# Mutating a minibinder against a gamma carbonic anhydrase family protein

The binder covered a surface of strands, loops and helix on its target, a bacterial gamma carbonic anhydrase family protein. Hydrophobic side chains and exposed backbone lay there beside positively charged residues. All structures and binding outcomes were computed, not measured.

Target sequence: MKIDVVFHPEKIDPSAFIAPGAIIIGDVTVGPESSIWFGTVIRGDIAPVIVGRGSNIQDGAVVHVDIDQPTVIGDGVTIGHGAIVHGCTIGDNVLIGIRAVVLSRAVIGENCIIGAGAVIPEGTVIPPNSVVLGVPGRVVKEVTPEVRERIRSYAEHYREYARIYRGNGK

Starting binder, 73 residues: GEAEVLTFEDENGREVYVEVDDENETLQLYIYDGDDYYEDAETIKVEDVPEVEDMSADEIIEFAKEAVKEYEQ

Predicted complex (target, then binder):
């Protein structure tokens, strides 16, 4: 098996913010206006990592893959500080809380919240518009339209933060 | 048996998530302020809940409600 152990800057959209100390290695695509924050490690060495538009991967998060299992992160996704996303598919407008863990082959539907500290076991399929809490993660309620808008707003705020950091306020 | 997932709203309108641990006879409470769940929950561990595996969901919720009240004093 040939693995990809280098950084490919051409796969990072020019509008994306990559914070100092973030490490990106392998087949990693980052879409427009997305942000990768301090100390984050993204490693697409044995399968690709795809990050969509306007998503943020916050400080100290880890994004990795599994054999034949890419990690796909949709648009407008927030991945909280220290979260782990490993070989899974995350739909659009999803909020992954601080220190949450999403394991290989999991599929998170659009507009979901994975609560802080929750663990989504391998192969788990979470329907769209779900709030998931606990270890192991369980759907506890539906995401309302109002909450859906809050998830979107979270990502929008991080796009603004990224612009500030990218421009150093100048 | 499988852990049962129970939730209730406390007196301050916060959602409380209850994990039952039959083996250790404890409850783990997670208190979320707001409905985005992004930040770490405030947690309360309730120890020494004998025969918790025999309690109904309503009994567990009432026990947990009381624990939250005491903790919030």
């Amino acid at each position: 098996m040939k693995i990809d152990v280098v950084f490919h800057p051409e796969k990072i959209d020019p509008s994306a913010f990559i914070a100092p100390g973030a490490i990106i290695i392998g087949d990693v695509t980052v879409g427009p206006e997305s942000s990768i924050w301090f100390g984050t490690v993204i490693r697409g060495d044995i399968a690709p990592v795809i990050v969509g538009r306007g998503s943020n991967i916050q400080d100290g998060a880890v994004v990795h893959v599994d054999i034949d299992q890419p990690t796909v992160i949709g648009d407008g996704v927030t991945i909280g500080h220290g979260a782990i996303v490993h070989g899974c598919t995350i739909g659009d407008n999803v909020l992954i809380g601080i220190r949450a863990v999403v394991l290989s082959r999991a599929v998170i539907g659009e507009n979901c919240i994975i609560g802080a500290g929750a663990v989504i076991p391998e192969g788990t399929v979470i329907p769209p518009n779900s709030v998931v809490l606990g270890v192991p993660g369980r759907v506890v309620k539906e995401v309302t339209p109002e909450v859906r808008e809050r998830i979107r707003s979270y990502a929008e705020h991080y796009r603004e933060y990224a612009r500030i950091y990218r421009g150093n306020g100048k | 048996g499988e852990a049962e997932v129970l939730t209730f709203e406390d007196e301050n309108g916060r959602e409380v998530y209850v994990e039952v641990d039959d083996e250790n006879e404890t409850l783990q409470l997670y208190i979320y302020d707001g409905d985005d769940y992004y930040e770490d929950a405030e947690t309360i561990k309730v120890e020494d809940v004998p025969e918790v595996e025999d309690m109904s969901a309503d009994e567990i919720i009432e026990f947990a409600k009381e624990a939250v009240k005491e903790y919030e004093q």

A script chose the mutations. Each variant was built from and compared with the reference, the best design up to that point.

## 1. Glu19Phe

Glu19, on the binder's second strand, hydrogen-bonded to the backbone of target Val135. With Phe, engagement was predicted to intensify, and the variant became the reference. The ring lay against target Leu133, Gly134 and Arg138, and binder Asp36 gained a hydrogen bond to target Tyr154. The added surface coverage probably outweighed the lost bond.

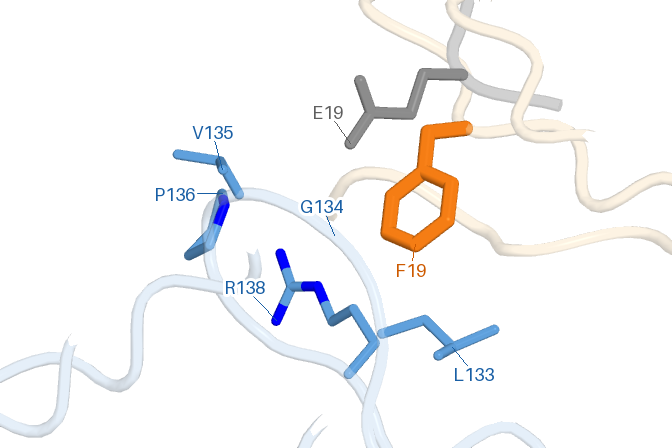
Glu19Phe near target Leu133, Gly134 and Arg138, with the old side chain gray, the new one orange and target residues blue. Throughout, dashed lines are the polar contacts of just the one model drawn; the discussion ignores those that don't recur across predictions.

## 2. Asp36Arg + Tyr37Val

In the binder's loop, Asp36 bonded to target Tyr154, while Tyr37 rested on target Ile113, Val131 and Leu133 and bonded to Ala116 and Lys141. The pair was predicted to reduce affinity sharply. No reliable binding arrangement emerged. Arg may have been repelled by target Arg150, or Val may have left the hydrophobic patch uncovered.

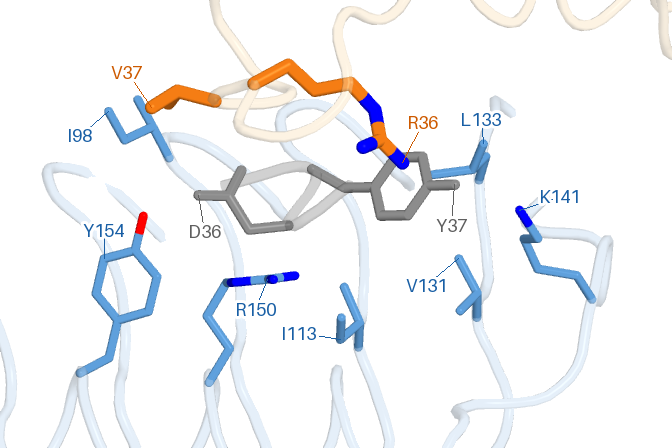
Asp36Arg + Tyr37Val overlaid on the reference pose, near target Ile113, Leu133, Arg150 and Tyr154.

## 3. Phe19Leu + Asp40Glu

Phe19 covered target Leu133, Gly134 and Arg138, and loop residue Asp40 formed a salt bridge with target Arg99. Together, the mutations were predicted to be roughly neutral. Leu reached only Arg138, but Glu kept the bridge and touched target Ala116. New binder backbone bonds to Arg138 may also have compensated. The reference stayed.

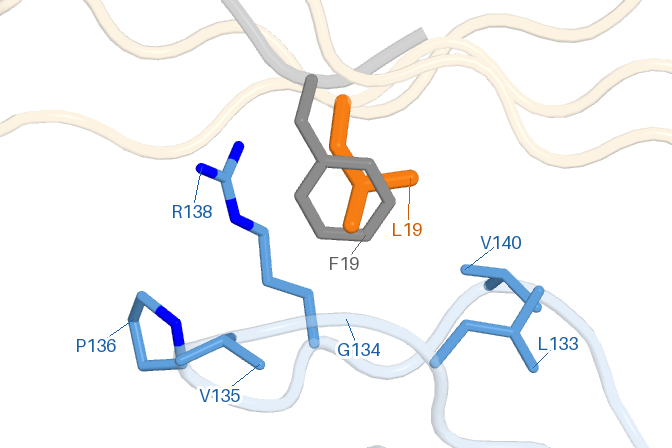
Phe19Leu near target Leu133, Gly134 and Arg138.

## 4. Tyr38Phe

Loop residue Tyr38 sat against target Leu95, Ile98 and Tyr154 and hydrogen-bonded to Gln58 and His81. Modelled engagement faded with Phe. The ring kept its hydrophobic neighbors and the backbone bond to target Ile98, so losing the hydroxyl's bonds was the likely cost in this background.

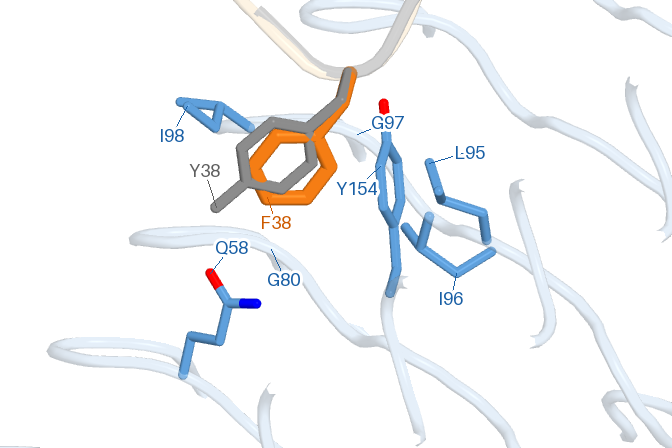
Tyr38Phe near target Gln58, Leu95, Ile98 and Tyr154.

## 5. Asp36Phe + Tyr38Arg

Asp36 and Tyr38 both contacted target Tyr154, with Tyr38 also occupying the site by Leu95 and Ile98. The prediction was reduced affinity. The binder shifted: Phe36 took over the patch Tyr37 had covered, Arg38 only grazed target Ile98 and Ala116, and binder Asp35 lost its salt bridge to target Arg150. Arg probably suited the largely hydrophobic site poorly, though neither mutation was isolated.

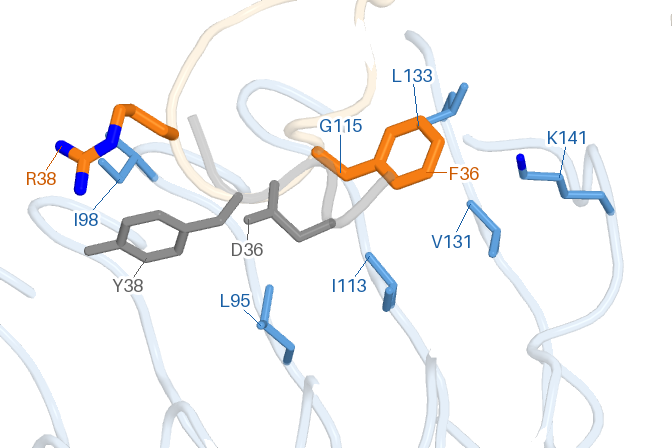
Asp36Phe + Tyr38Arg near target Ile98, Ile113, Val131 and Leu133.

## 6. Asp36Leu

Asp36 leaned on target Tyr154 and hydrogen-bonded to it. Leu alone was predicted to be highly detrimental to binding. The model gave no dependable pose, suggesting that a small, polar carboxylate mattered here, perhaps also for shaping the loop.

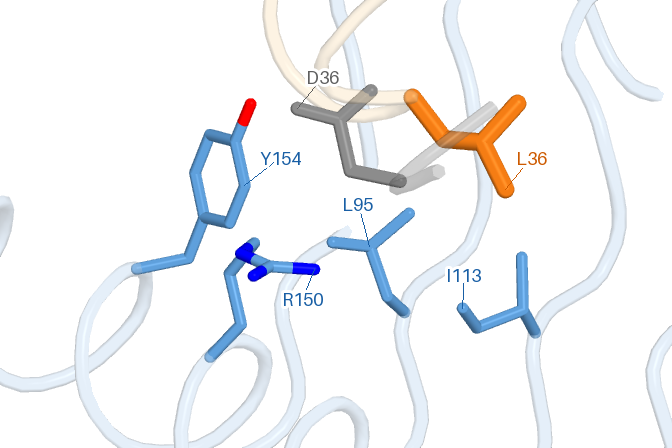
Asp36Leu overlaid on the reference pose, near target Arg150 and Tyr154.

## 7. Tyr37Ser + Glu39Asp

Tyr37 covered target Ile113, Val131 and Leu133, whereas Glu39 only brushed target Ile98 and Ala116. Predicted engagement fell steeply. The binder could not be placed with confidence. Ser was probably too small and polar for the patch, but shortening Glu39 may have contributed.

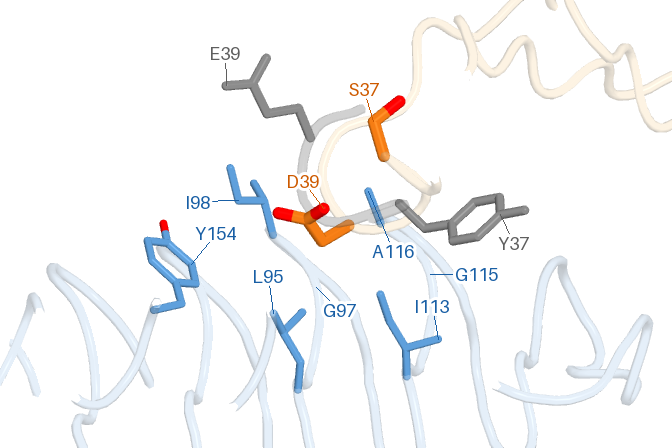
Tyr37Ser + Glu39Asp near target Ile98, Ile113 and Ala116.

## 8. Tyr17Phe + Ala41Pro

Tyr17, on the second strand, lay on target Leu133 and Val140, and loop residue Ala41 had no lasting target contact. The pair was predicted to enhance affinity and entered the reference. Phe kept those neighbors, Pro grazed target Ala116, and binder Tyr32 gained a bond to the Ala116 backbone. Pro may have stiffened the loop, but the two contributions could not be separated.

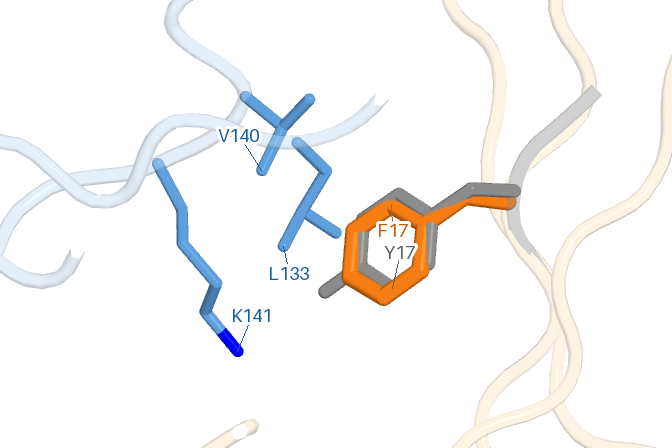
Tyr17Phe near target Leu133, Val140 and Lys141.

## 9. Phe19Leu + Tyr37Leu + Asp40Glu

Phe19 and Tyr37 flanked target Leu133, and Asp40 paired with target Arg99. This combination was predicted to be detrimental to binding. Leu19 reached only target Arg138, Leu37 lost Val131 and Lys141, and Glu40 made no salt bridge. The other two mutations had been neutral together in variant 3, which pointed to Tyr37Leu, although the reference had since changed.

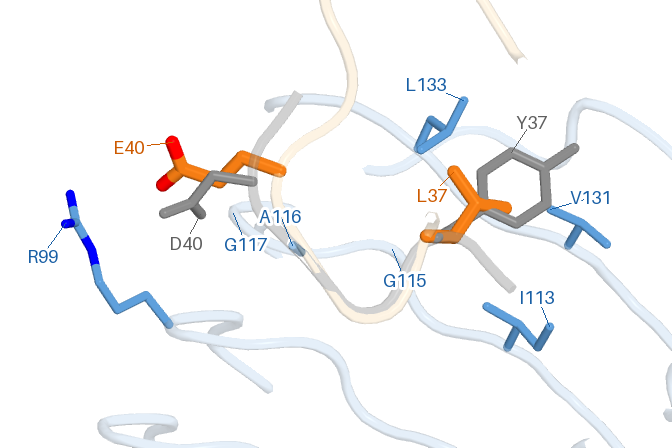
Tyr37Leu and Asp40Glu near target Arg99, Ile113, Val131 and Leu133.

## 10. Thr7Glu + Tyr38Phe + Asp40Leu

Thr7, on the first strand, had no consistent target partner. Tyr38 bonded to target Gln58 and His81, and Asp40 to Arg99. Modelled engagement intensified, and all three mutations were carried forward. Glu7 formed a salt bridge with target Lys141, Leu40 nestled against target Ile98, Arg99 and Ala116, and binder Tyr30 bonded to the target's Val135 backbone. Since Tyr38Phe alone had been unfavorable, these gains plausibly outweighed its cost.

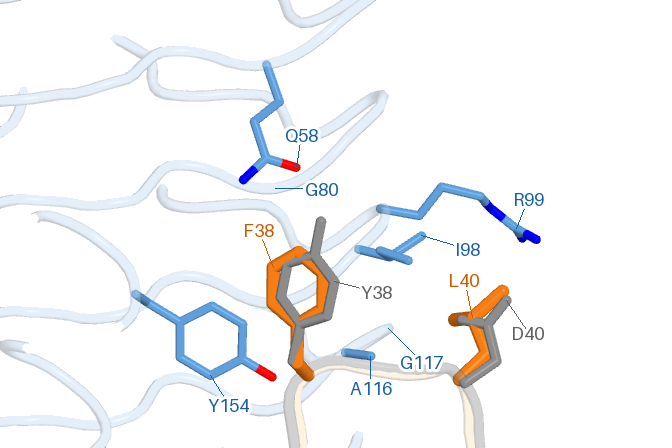
Tyr38Phe and Asp40Leu near target Gln58, Ile98, Arg99 and Ala116.

## 11. Ile44Val

Ile44, on the fourth strand, made no persistent contact with the target. Val was predicted to reduce affinity greatly. No trustworthy pose was found, which interface contacts did not explain. The smaller side chain may have loosened the binder's own fold.

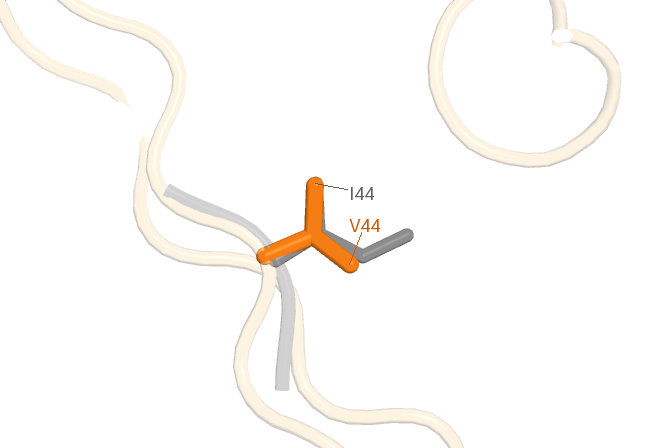
Ile44Val overlaid on the reference pose, with no target residue close enough to draw.

## 12. Glu39Leu

Glu39 skimmed target Ile98 and Ala116. Leu was predicted to be strongly detrimental to binding. It touched the same residues just as lightly, but binder Tyr30 and Tyr32 lost their bonds to target backbone, and binder Phe17 lost contact with target Lys141. The effect seemed indirect, possibly through loop geometry.

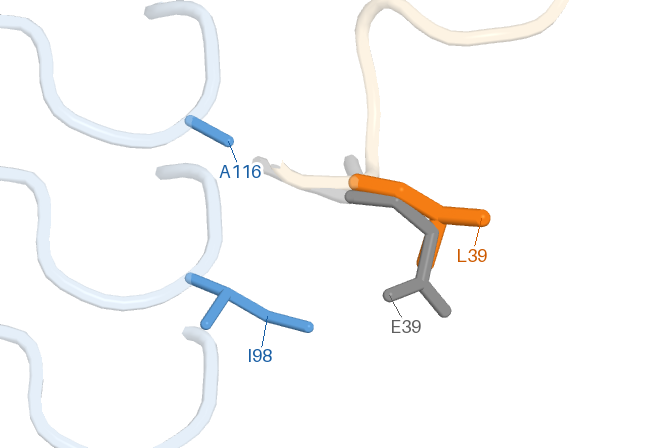
Glu39Leu near target Ile98 and Ala116.

## 13. Val5Ile + Thr26Ser + Leu29Ile

Val5, on the first strand, touched target Arg138, while Thr26 and Leu29, on the third, had no regular target contacts. Predicted engagement dropped sharply. The complex had no reliable arrangement. These conservative changes may have disturbed the binder's sheet, but contacts identified no culprit.

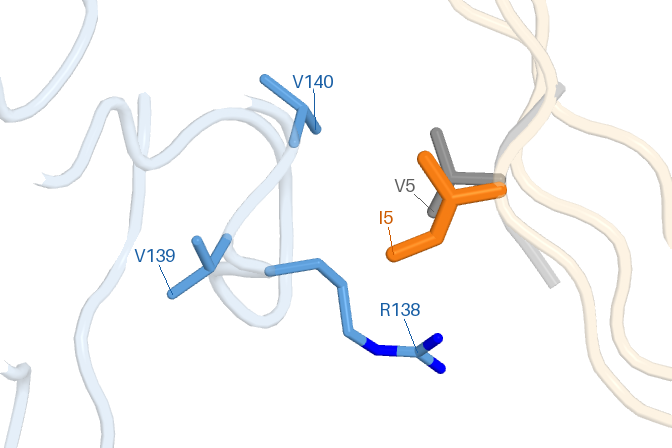
Val5Ile overlaid on the reference pose, near target Arg138, Val139 and Val140.

## 14. Glu39Asp + Leu40Phe + Pro41Asp

These loop residues all bordered target Ala116, with Leu40 also against Ile98 and Arg99. The set was predicted to lower affinity substantially. Asp39 met target Ile98, Phe40 lay on Ala116 and Gly117 but left Ile98 and Arg99, and Asp41 found no stable partner. Poorer fit or a looser loop could have been responsible.

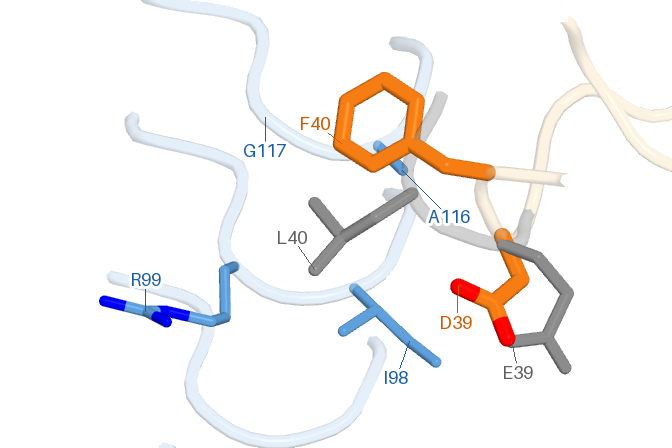
Glu39Asp and Leu40Phe near target Ile98, Arg99, Ala116 and Gly117.

## 15. Phe38Leu

Phe38 rested among target Gly80, Leu95, Gly97, Ile98 and Tyr154. Leu was predicted to be detrimental to binding. It kept Leu95, Tyr154 and the backbone bond to Ile98, but apparently filled the site less completely than a flat ring.

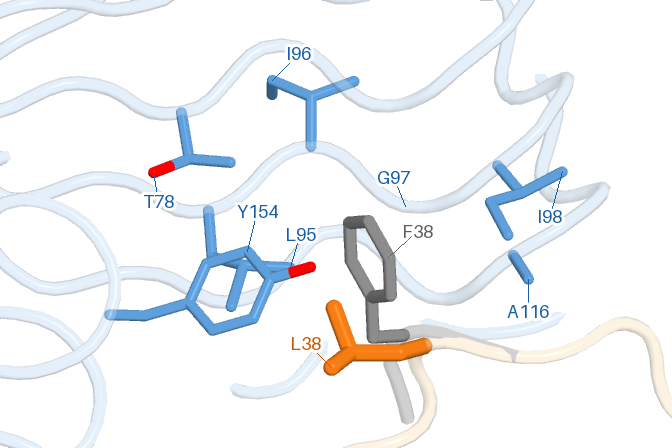
Phe38Leu near target Leu95, Gly97, Ile98 and Tyr154.

## 16. Phe19Gln

Phe19 lay across target Leu133, Gly134 and Arg138. With Gln, predicted engagement remained about steady, and the reference stayed. Gln touched Gly134 and hydrogen-bonded to the backbone of target Val135 and Pro136, which probably offset the lost ring contacts.

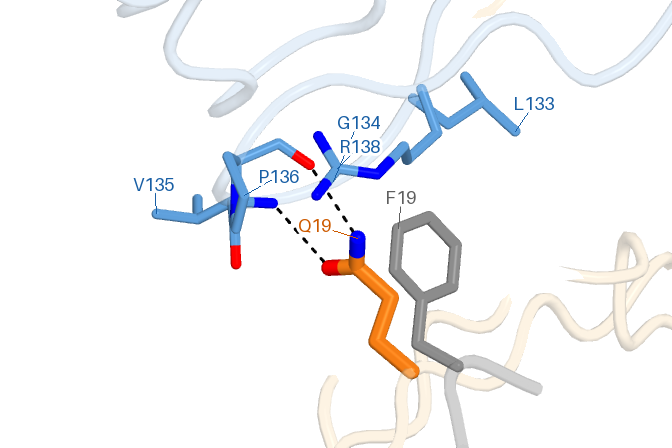
Phe19Gln near target Gly134, Val135 and Pro136.

## 17. Phe19His

The reference again offered the Phe19 ring to target Leu133, Gly134 and Arg138. His was predicted to reduce affinity. It reached only Arg138, seemingly providing neither Phe's coverage nor Gln's backbone bonds. Leu had been similarly limited in variant 3, but had possible compensation elsewhere.

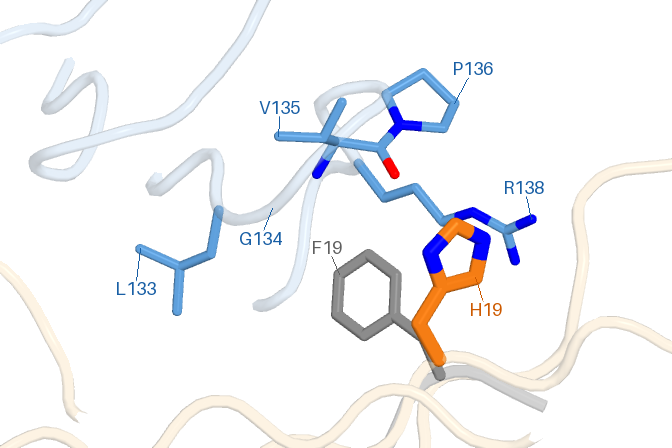
Phe19His near target Leu133, Gly134 and Arg138.

## What the predictions favor

Variant 10 was the best overall, with a confidently modelled interface and far better predicted binding than the start. It carried Thr7Glu, Tyr17Phe, Glu19Phe, Tyr38Phe, Asp40Leu and Ala41Pro.

Final binder: GEAEVLEFEDENGREVFVFVDDENETLQLYIYDGDDYFELPETIKVEDVPEVEDMSADEIIEFAKEAVKEYEQ

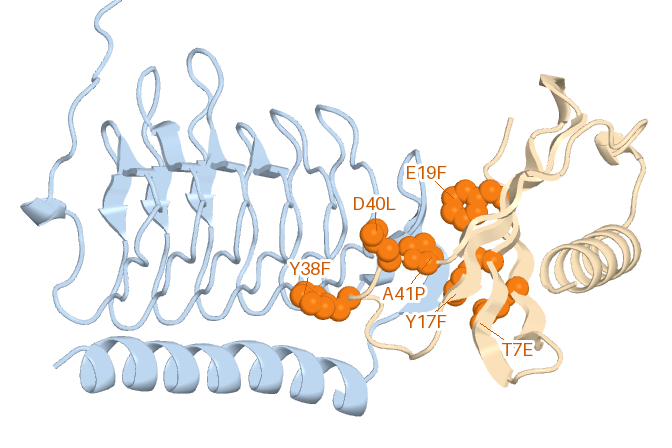
The final complex, with the target pale blue, the binder pale orange and side chains that differ from the start as orange spheres.

The predictions favored a binder loop presenting two aromatic rings: Tyr37 over target Ile113, Val131 and Leu133, and position 38 beside target Leu95, Ile98 and Tyr154. Their backbones bonded to target Ala116 and Ile98, respectively. At 38, single mutations favored Tyr over Phe and Phe over Leu; Tyr was never tested in the final background.

Around target Leu133, the favored design placed Phe at binder positions 17 and 19, with Gln a comparable option at 19. Acidic side chains met the charged rim: binder Glu7 and Glu15 at target Lys141, Asp35 at Arg150, and Asp36 at Tyr154. Binder Leu40 and Pro41 fitted beside target Ala116, though they, like Glu7 and Phe17, were supported only in combinations.

The predictions argued against replacing Asp36 or Glu39, shrinking the rings at 37 or 38, and placing His at 19. They also disfavored trimming Ile44 to Val, even though that residue had no steady contact with the target.